# Recognition of HesB by a helical minibinder

The target is the Fe-S cluster assembly protein HesB from a Chloroflexota bacterium, possibly a single domain of it.

Target sequence: MGNPEMYVDLAPEFTDAGTPVIKFTNDDDANELLANDPNALLIAIVLDQQISTTKAFSGPRDLKQRLGHLDPAQIAEMDEEEFLTIFREKPAIHRFPASMGKRVQAACAMVRDEFENNAENIWDNQPDAKTIMKRLGGVPGVGPAKQKIAILLLARYYGMDIPGWRDVIPVELPD

Starting binder, 63 residues: MKYFTKKEKKIYMKKLKKLIEKAKDEKEEEKLKALLFALMLSNDEEFAEEVYDKVMKVLNKYQ

This is the structural model for those sequences.
Amino acid sequence: MGNPEMYVDLAPEFTDAGTPVIKFTNDDDANELLANDPNALLIAIVLDQQISTTKAFSGPRDLKQRLGHLDPAQIAEMDEEEFLTIFREKPAIHRFPASMGKRVQAACAMVRDEFENNAENIWDNQPDAKTIMKRLGGVPGVGPAKQKIAILLLARYYGMDIPGWRDVIPVELPD
Amino acid sequence: MKYFTKKEKKIYMKKLKKLIEKAKDEKEEEKLKALLFALMLSNDEEFAEEVYDKVMKVLNKYQ
């Protein structure tokens, strides 16, 4: 077979246990959390604003280490000022901890109230891409471009069979 | 068929990351990050040429 390969193909990888192999950060524990905890993936998508994607995707690990859990109901019900203090512990999870902390708590409240306290239920049972995007659009700060990023991650990196995902690949230009 | 070499892909991903740091608002940042993710997956033959054109248009606009 001839050479060369002109592009890098990010094919999904899975462990023998069927868990996706994720490499979005340089921290193996953060990557493993993202692979195994749907709540962590949702929180990372919320945090992926005005900081590097690597920092945003490391944030759920830092949050879990500080809280001892990533339970959406507990996060949503935590005192706002106490939660903000967690975001500000060094190293800060986000450069805008007040606004992002509120977005994380609101996302967790949606998961508690509408998705049986598990973010996986947003995309489980094979909904199509547009349905997943509509559900994610209920999260403050998750606009159409982030919704498309989530579809791309779920379909390619998590290996999910999402009808219609190729129709929403994020190729829109900024205005 | 237009597509990026492996070397070009690394260069243009780096340039997109710099534009993301300078995005004026959250909407622009979201679109640039989405384009960065699409570039990472540009080996999908269906979308390789479209991704190439979109990346080049964005970089030319900000040059």

The target's site has a nonpolar center around I149, L152 and L153. Beside it lie a polar loop, D48 to S52, and a C-terminal stretch, I169 to D175. The binder sets helix 2 across the center and helix 3 along the C-terminal stretch, while helix 1 meets the target's N-terminal region.

All structures and binding effects described here are predicted by computation, not measured. Each candidate is made from the baseline, the best design so far, and compared with it.

## Helix 2, the nonpolar center and the polar loop

The first candidate combines T5N with A34K and is a poorer predicted binder. T5, in a binder loop, has no lasting contact with the target, whereas A34 in helix 2 rests against target I149 and P170. The variant cannot be placed reliably on the site. A long, charged lysine plausibly fits badly where a methyl group sat, although T5N may contribute. The starting design remains the baseline.

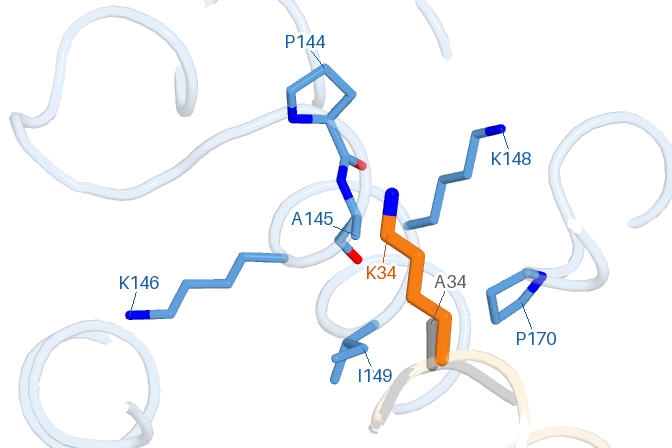
A34K is overlaid on the baseline pose, with the old side chain gray, the new one orange and target residues, including I149 and P170, blue. The close-ups each come from a single predicted structure, whose polar contacts are dashed; some don't hold up in repeat predictions, and the text doesn't count them.

F37I is predicted to impair binding. The phenylalanine reaches from helix 2 to target T53, I149 and L153, and with isoleucine no dependable bound arrangement emerges. Both residues are hydrophobic, which suggests that the ring's reach and flat shape matter here.

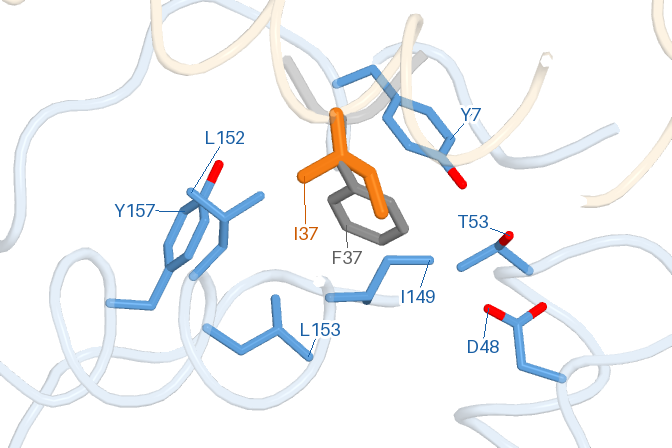
F37I is shown among target T53, I149 and L153.

With E29F, the modelled interaction gets weaker. E29 in helix 2 lies against target Q49 and Q50, hydrogen bonding to Q49 and to the backbone of Q50. The variant's placement is uncertain, but a phenyl ring cannot form those bonds, a likely handicap beside a polar loop.

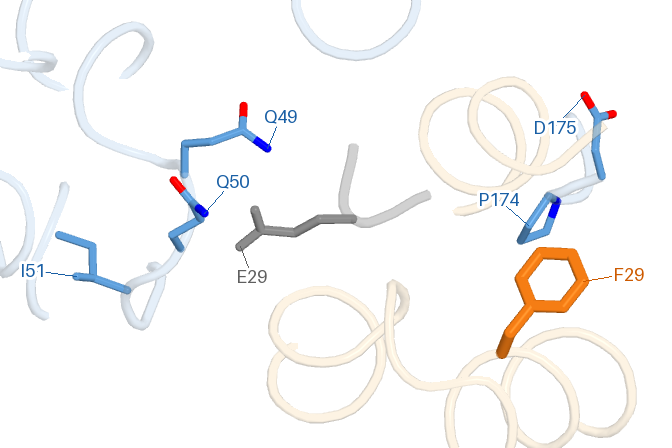
E29F is overlaid on the baseline pose beside target Q49, Q50 and I51.

A34R, made alone, gives a poorer predicted binder. Alanine's fit against target I149 and P170 gives way to a poorly defined complex. Arginine, like the earlier lysine, is long and positive, so both results are consistent with a tight, nonpolar space.

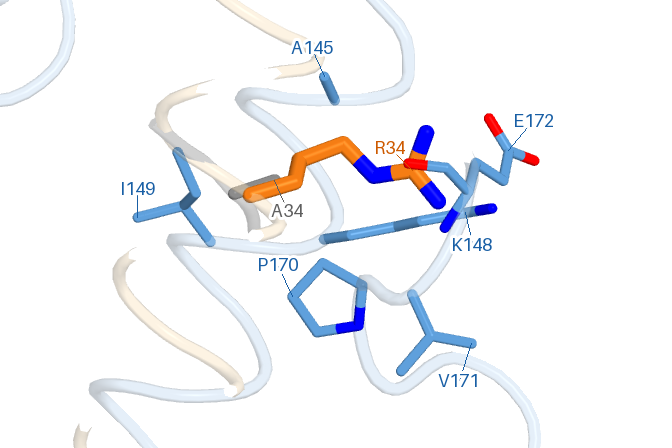
A34R is superimposed on the baseline pose near target I149 and P170.

Pairing Y3K with E29F also weakens the modelled interaction. Y3, in a binder loop, has no regular partner on the target, and the candidate finds no convincing position. Lysine there evidently does not make up for removing the glutamate that bonds to target Q49 and Q50.

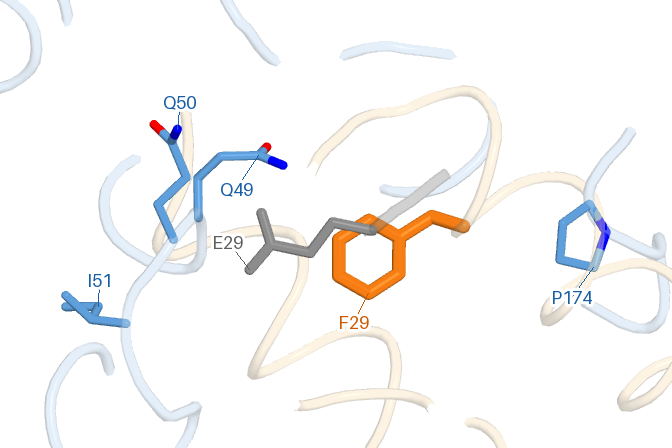
E29F from this pair is laid onto the baseline pose by target Q49 and Q50.

E30F and A48L together are predicted to impair binding. E30 in helix 2 leans on target K146, while A48 in helix 3 makes no sustained target contact. The new contacts cannot be read with confidence. The ring may suit the polar surroundings badly, or leucine may crowd the binder's own fold.

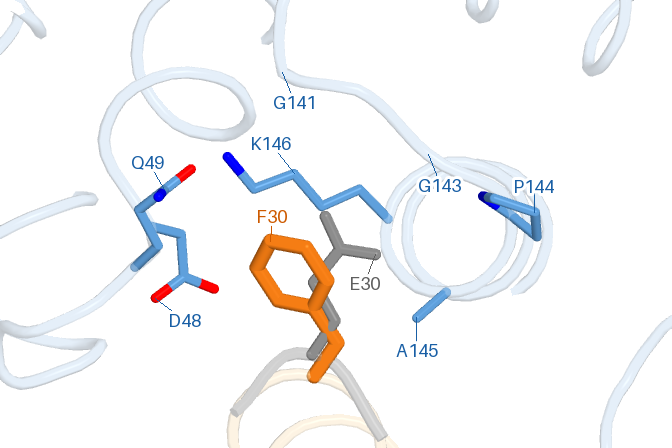
E30F appears with target D48, Q49 and K146.

K33T makes the modelled interaction weaker. From helix 2, the lysine forms a salt bridge with target D48 and a hydrogen bond to the backbone of I51. Threonine, which leaves the binding mode unresolved, is uncharged and probably too short to reach these partners. No substitution so far is carried forward.

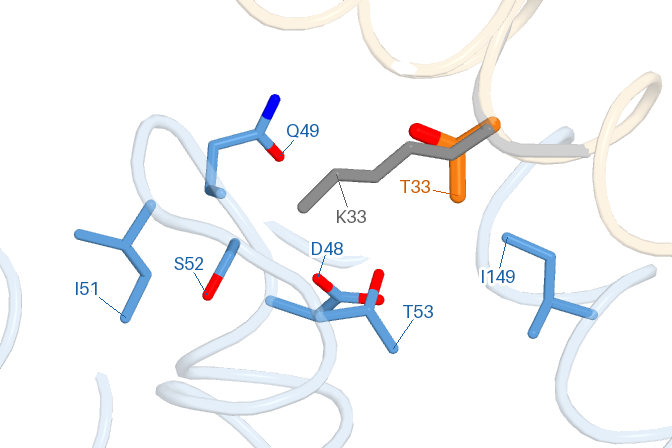
K33T is overlaid on the baseline pose next to target D48, I51 and T53.

## The N-terminal side and the flanks of the center

Y3F yields a far better predicted binder. Neither tyrosine nor phenylalanine at this loop position holds a contact with the target, and the one gain lies elsewhere, where binder E30 now meets target Q49. The contacts do not explain so large an effect from removing a hydroxyl group. Y3F enters the baseline, whose contacts are now read from this new model.

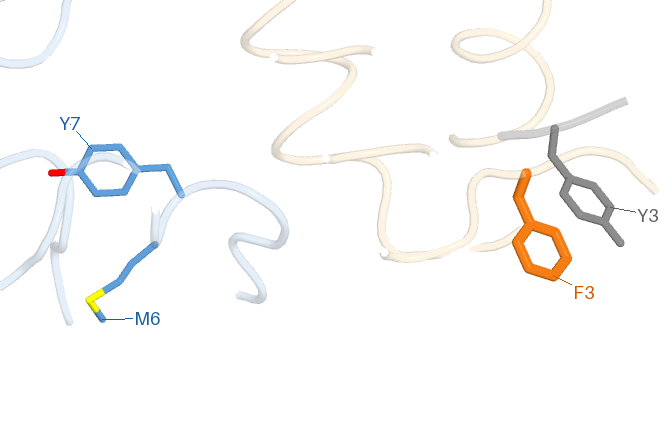
Y3F is shown with target M6 and Y7.

Against this baseline, E30I with L41E is predicted to impair binding severely. On helix 2, E30 touches target Q49 and K146, and L41 nestles among target L152, L153, R156 and Y157. The variant has no trustworthy placement. One substitution removes a charge from polar surroundings and the other brings a charge to a largely nonpolar patch, so either could be costly.

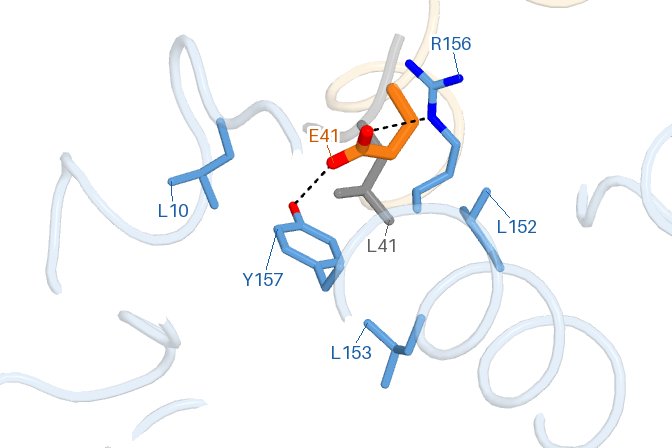
L41E is shown among target L152, L153, R156 and Y157.

E46K with K54H leaves predicted binding about the same. E46, in the loop before helix 3, has a salt bridge to target R166, which the like-charged lysine only grazes. In helix 3, H54 preserves the contacts with target P170 and V171, including the hydrogen bond to the V171 backbone, but misses L173. Binder M13 also loses target V8. The salt bridge appears dispensable, but the pair is not adopted.

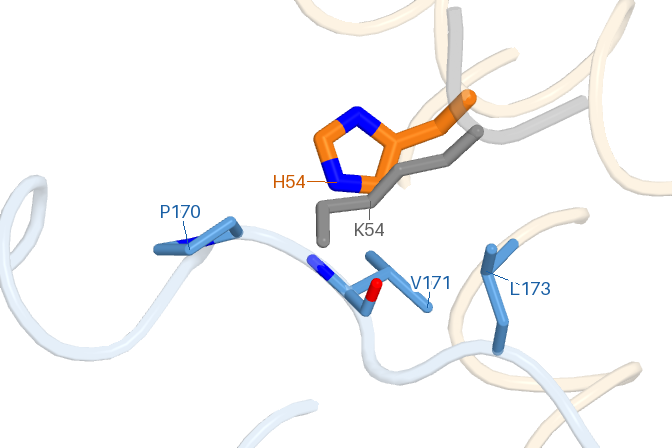
K54H lies beside target P170, V171 and L173.

The modelled interaction gets much weaker with K6R and M40F. K6 in helix 1 only brushes target V8 and D9, whereas M40 in helix 2 fits against target Y7, L10 and F24. No reliable complex results. Exchanging a flexible methionine for a rigid ring is the likelier cause, though neither substitution is tested alone.

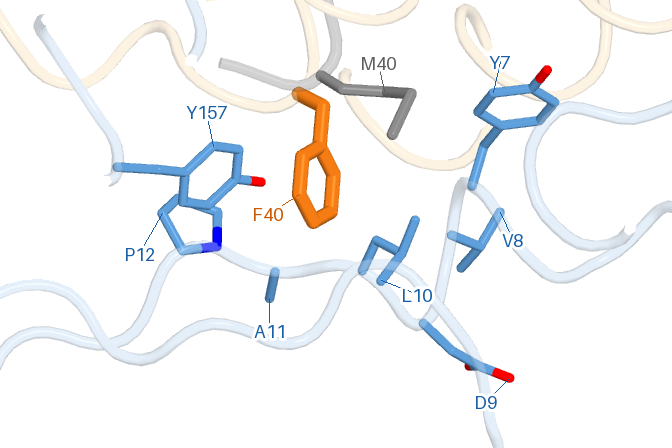
M40F is drawn with target Y7, L10 and Y157.

E30Q makes little difference to predicted binding. Glutamine stays against target K146 and trades contact with Q49 for a hydrogen bond to the D48 backbone. Nearby, binder E26 now bonds to target Q49 through its side chain instead of its backbone, and binder E29 loses its bond to Q49. Binder Y62 picks up target P174. Gains and losses seem to cancel, and the baseline keeps E30.

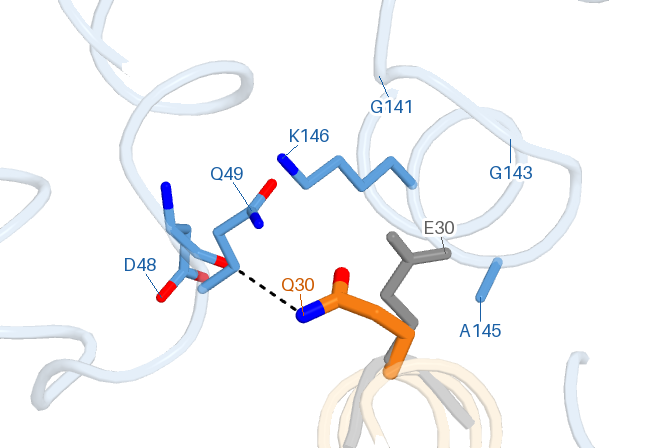
E30Q is shown near target D48, Q49 and K146.

The candidate carrying L35Q and K54L is a much poorer predicted binder. L35 in helix 2 touches target V171, while K54 runs along target P170, V171 and L173 and bonds to the V171 backbone. The variant's position is indeterminate. Glutamine offers less nonpolar surface and leucine has no side-chain hydrogen bond donor, so either may loosen the hold on this stretch.

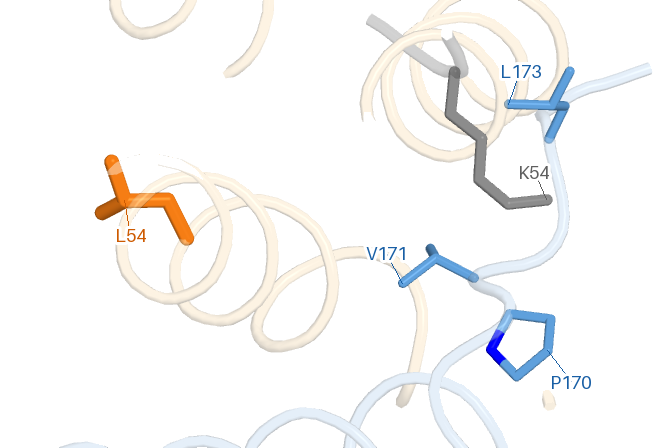
K54L is superimposed on the baseline pose beside target P170, V171 and L173.

L41E by itself greatly weakens the modelled interaction. Leucine's seat among target L152, L153, R156 and Y157 is replaced by no well-defined arrangement. This substitution is thus enough for a large loss, probably because a carboxylate gives up water to enter the patch and replaces little of leucine's hydrophobic packing.

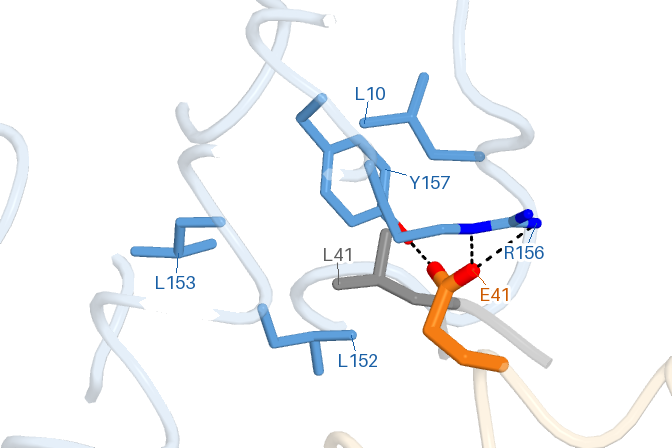
L41E alone is drawn with target L10, L152, L153, R156 and Y157.

When M13R accompanies L41E, the result is again a far poorer predicted binder. Here the new contacts can be read: E41 touches target L152, forms a salt bridge with R156 and hydrogen bonds to Y157, but leaves L153. In helix 1, M13 lay against target Y7 and V8, whereas R13 bonds to the backbone of P4. Binder M40 also loses target L10. Even with polar partners, glutamate seems unable to stand in for leucine. The baseline still carries only Y3F.

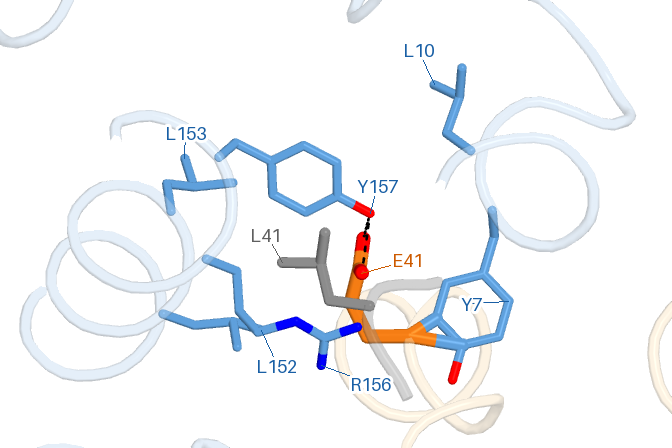
L41E from this pair appears with target L152, R156 and Y157.

## The polar rim and the C-terminal stretch

E30D with K31Q is predicted to improve binding. The shorter aspartate forms a salt bridge with target K146 and a hydrogen bond to Q49, residues that glutamate merely touched. Next along helix 2, Q31 keeps target P174 but gives up the lysine's salt bridge to E172. Elsewhere, binder E26 loses its backbone bond to target Q49, and binder E46 its bridge to target R166. Better carboxylate placement may outweigh these losses, but K31Q could also contribute. Both substitutions join the baseline.

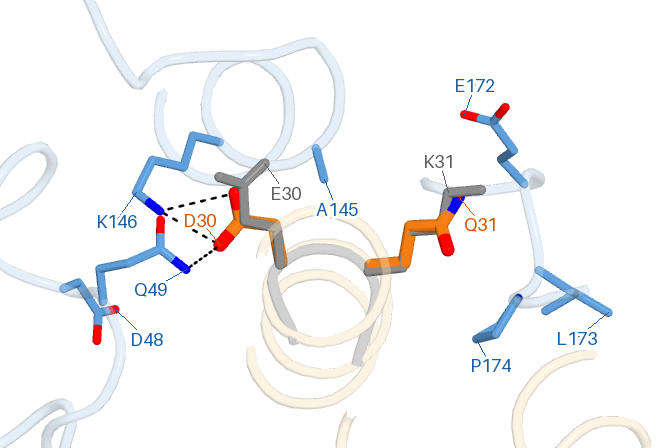
E30D and K31Q are shown with target Q49, K146, E172 and P174.

With E50Y, the modelled interaction is essentially unchanged. E50 in helix 3 scarcely reaches target I169, whereas tyrosine lies on P170 and hydrogen bonds to the V171 backbone. Binder M40 also gains target I22. The added contacts bring no evident predicted benefit, and E50 stays.

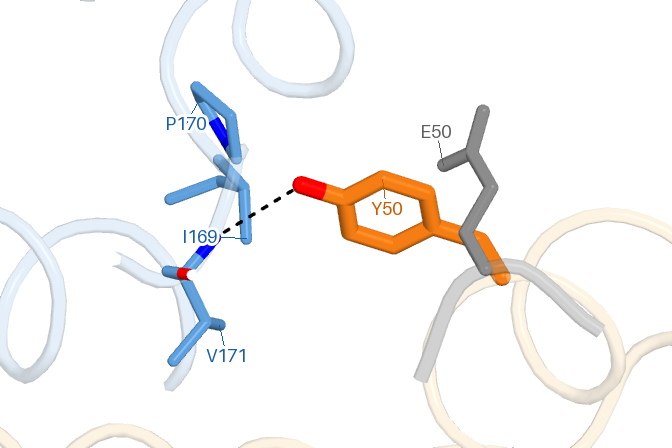
E50Y lies alongside target I169, P170 and V171.

Combining E29H and K54V produces a poorer predicted binder. Histidine reproduces the glutamate's contacts with target Q49 and Q50, hydrogen bonds included, and position 54 moves from target P170 to V171. Binder D30 loses its salt bridge to target K146, and binder L41 a backbone hydrogen bond to target R156. These indirect losses may matter more than the restored bridge from binder E46 to target R166. Neither substitution can be singled out, and neither is kept.

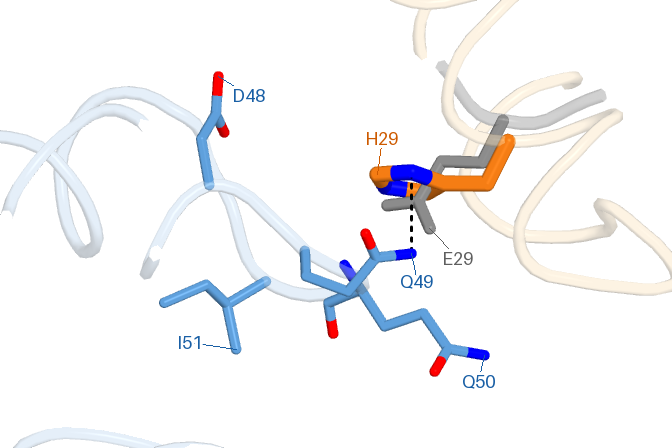
E29H is drawn beside target Q49, Q50 and I51.

K17P together with D30Q makes the modelled interaction stronger. The binder shifts on the target. K17 in helix 1 had no stable target contact and proline only skims target P4, but nearby binder M13 gains target P4 and E5. Q30 remains against target K146, exchanging the salt bridge and the bond to Q49 for a hydrogen bond to the G141 backbone. Target Q49 now bonds to binder E26 instead of E29. Proline often bends a helix and may reposition helix 1, although the two effects are not separated and the earlier glutamine at position 30 had a different background. Both substitutions are retained.

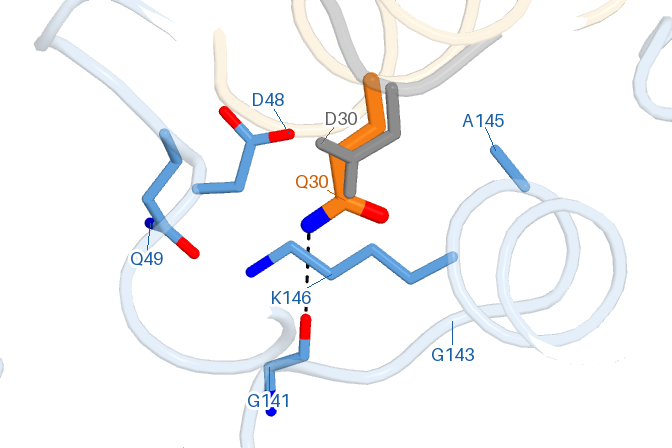
D30Q is shown with target Q49, G141 and K146.

## The interface as a whole

The best design carries Y3F, K17P, E30Q and K31Q relative to the start. It is a far better predicted binder than the starting design, and its interface is modelled with confidence.

Final sequence: MKFFTKKEKKIYMKKLPKLIEKAKDEKEEQQLKALLFALMLSNDEEFAEEVYDKVMKVLNKYQ

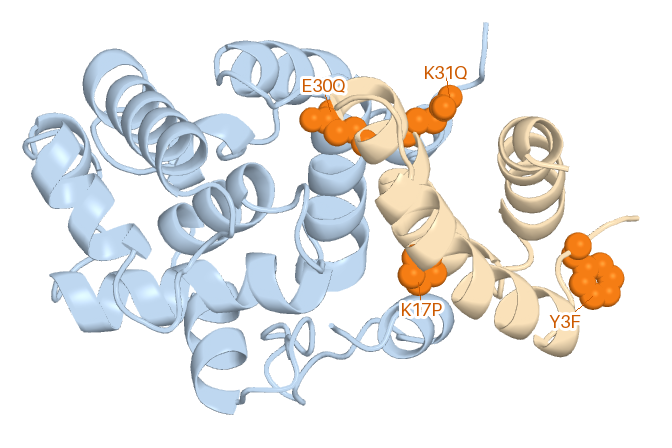
The final complex shows the target in pale blue and the binder in pale orange, with side chains that differ from the start as orange spheres.

The predictions favor a binder whose helix 2 matches the nonpolar center in both shape and chemistry. That means a small residue at 34 against target I149 and P170, phenylalanine at 37 against T53, I149 and L153, and leucine at 41 against L152 and R156. Paired substitutions suggest, less firmly, keeping leucine at 35 and a flexible methionine at 40. On helix 3, F47, K54, K57 and V58 line the target's C-terminal region, and position 54 appears to prefer a side chain capable of hydrogen bonding.

At the polar rim, the predictions favor lysine at 33 for target D48, glutamate at 29 for target Q49 and Q50, and polar residues at 30 and 31, which need not be charged. They also favor phenylalanine at 3, for reasons the contacts do not reveal, and proline at 17 in company with Q30. The substitutions to avoid are a long, positive side chain at 34, isoleucine in place of the ring at 37, a short residue at 33, phenylalanine at 29 and glutamate at 41, even though target R156 offers it a salt bridge.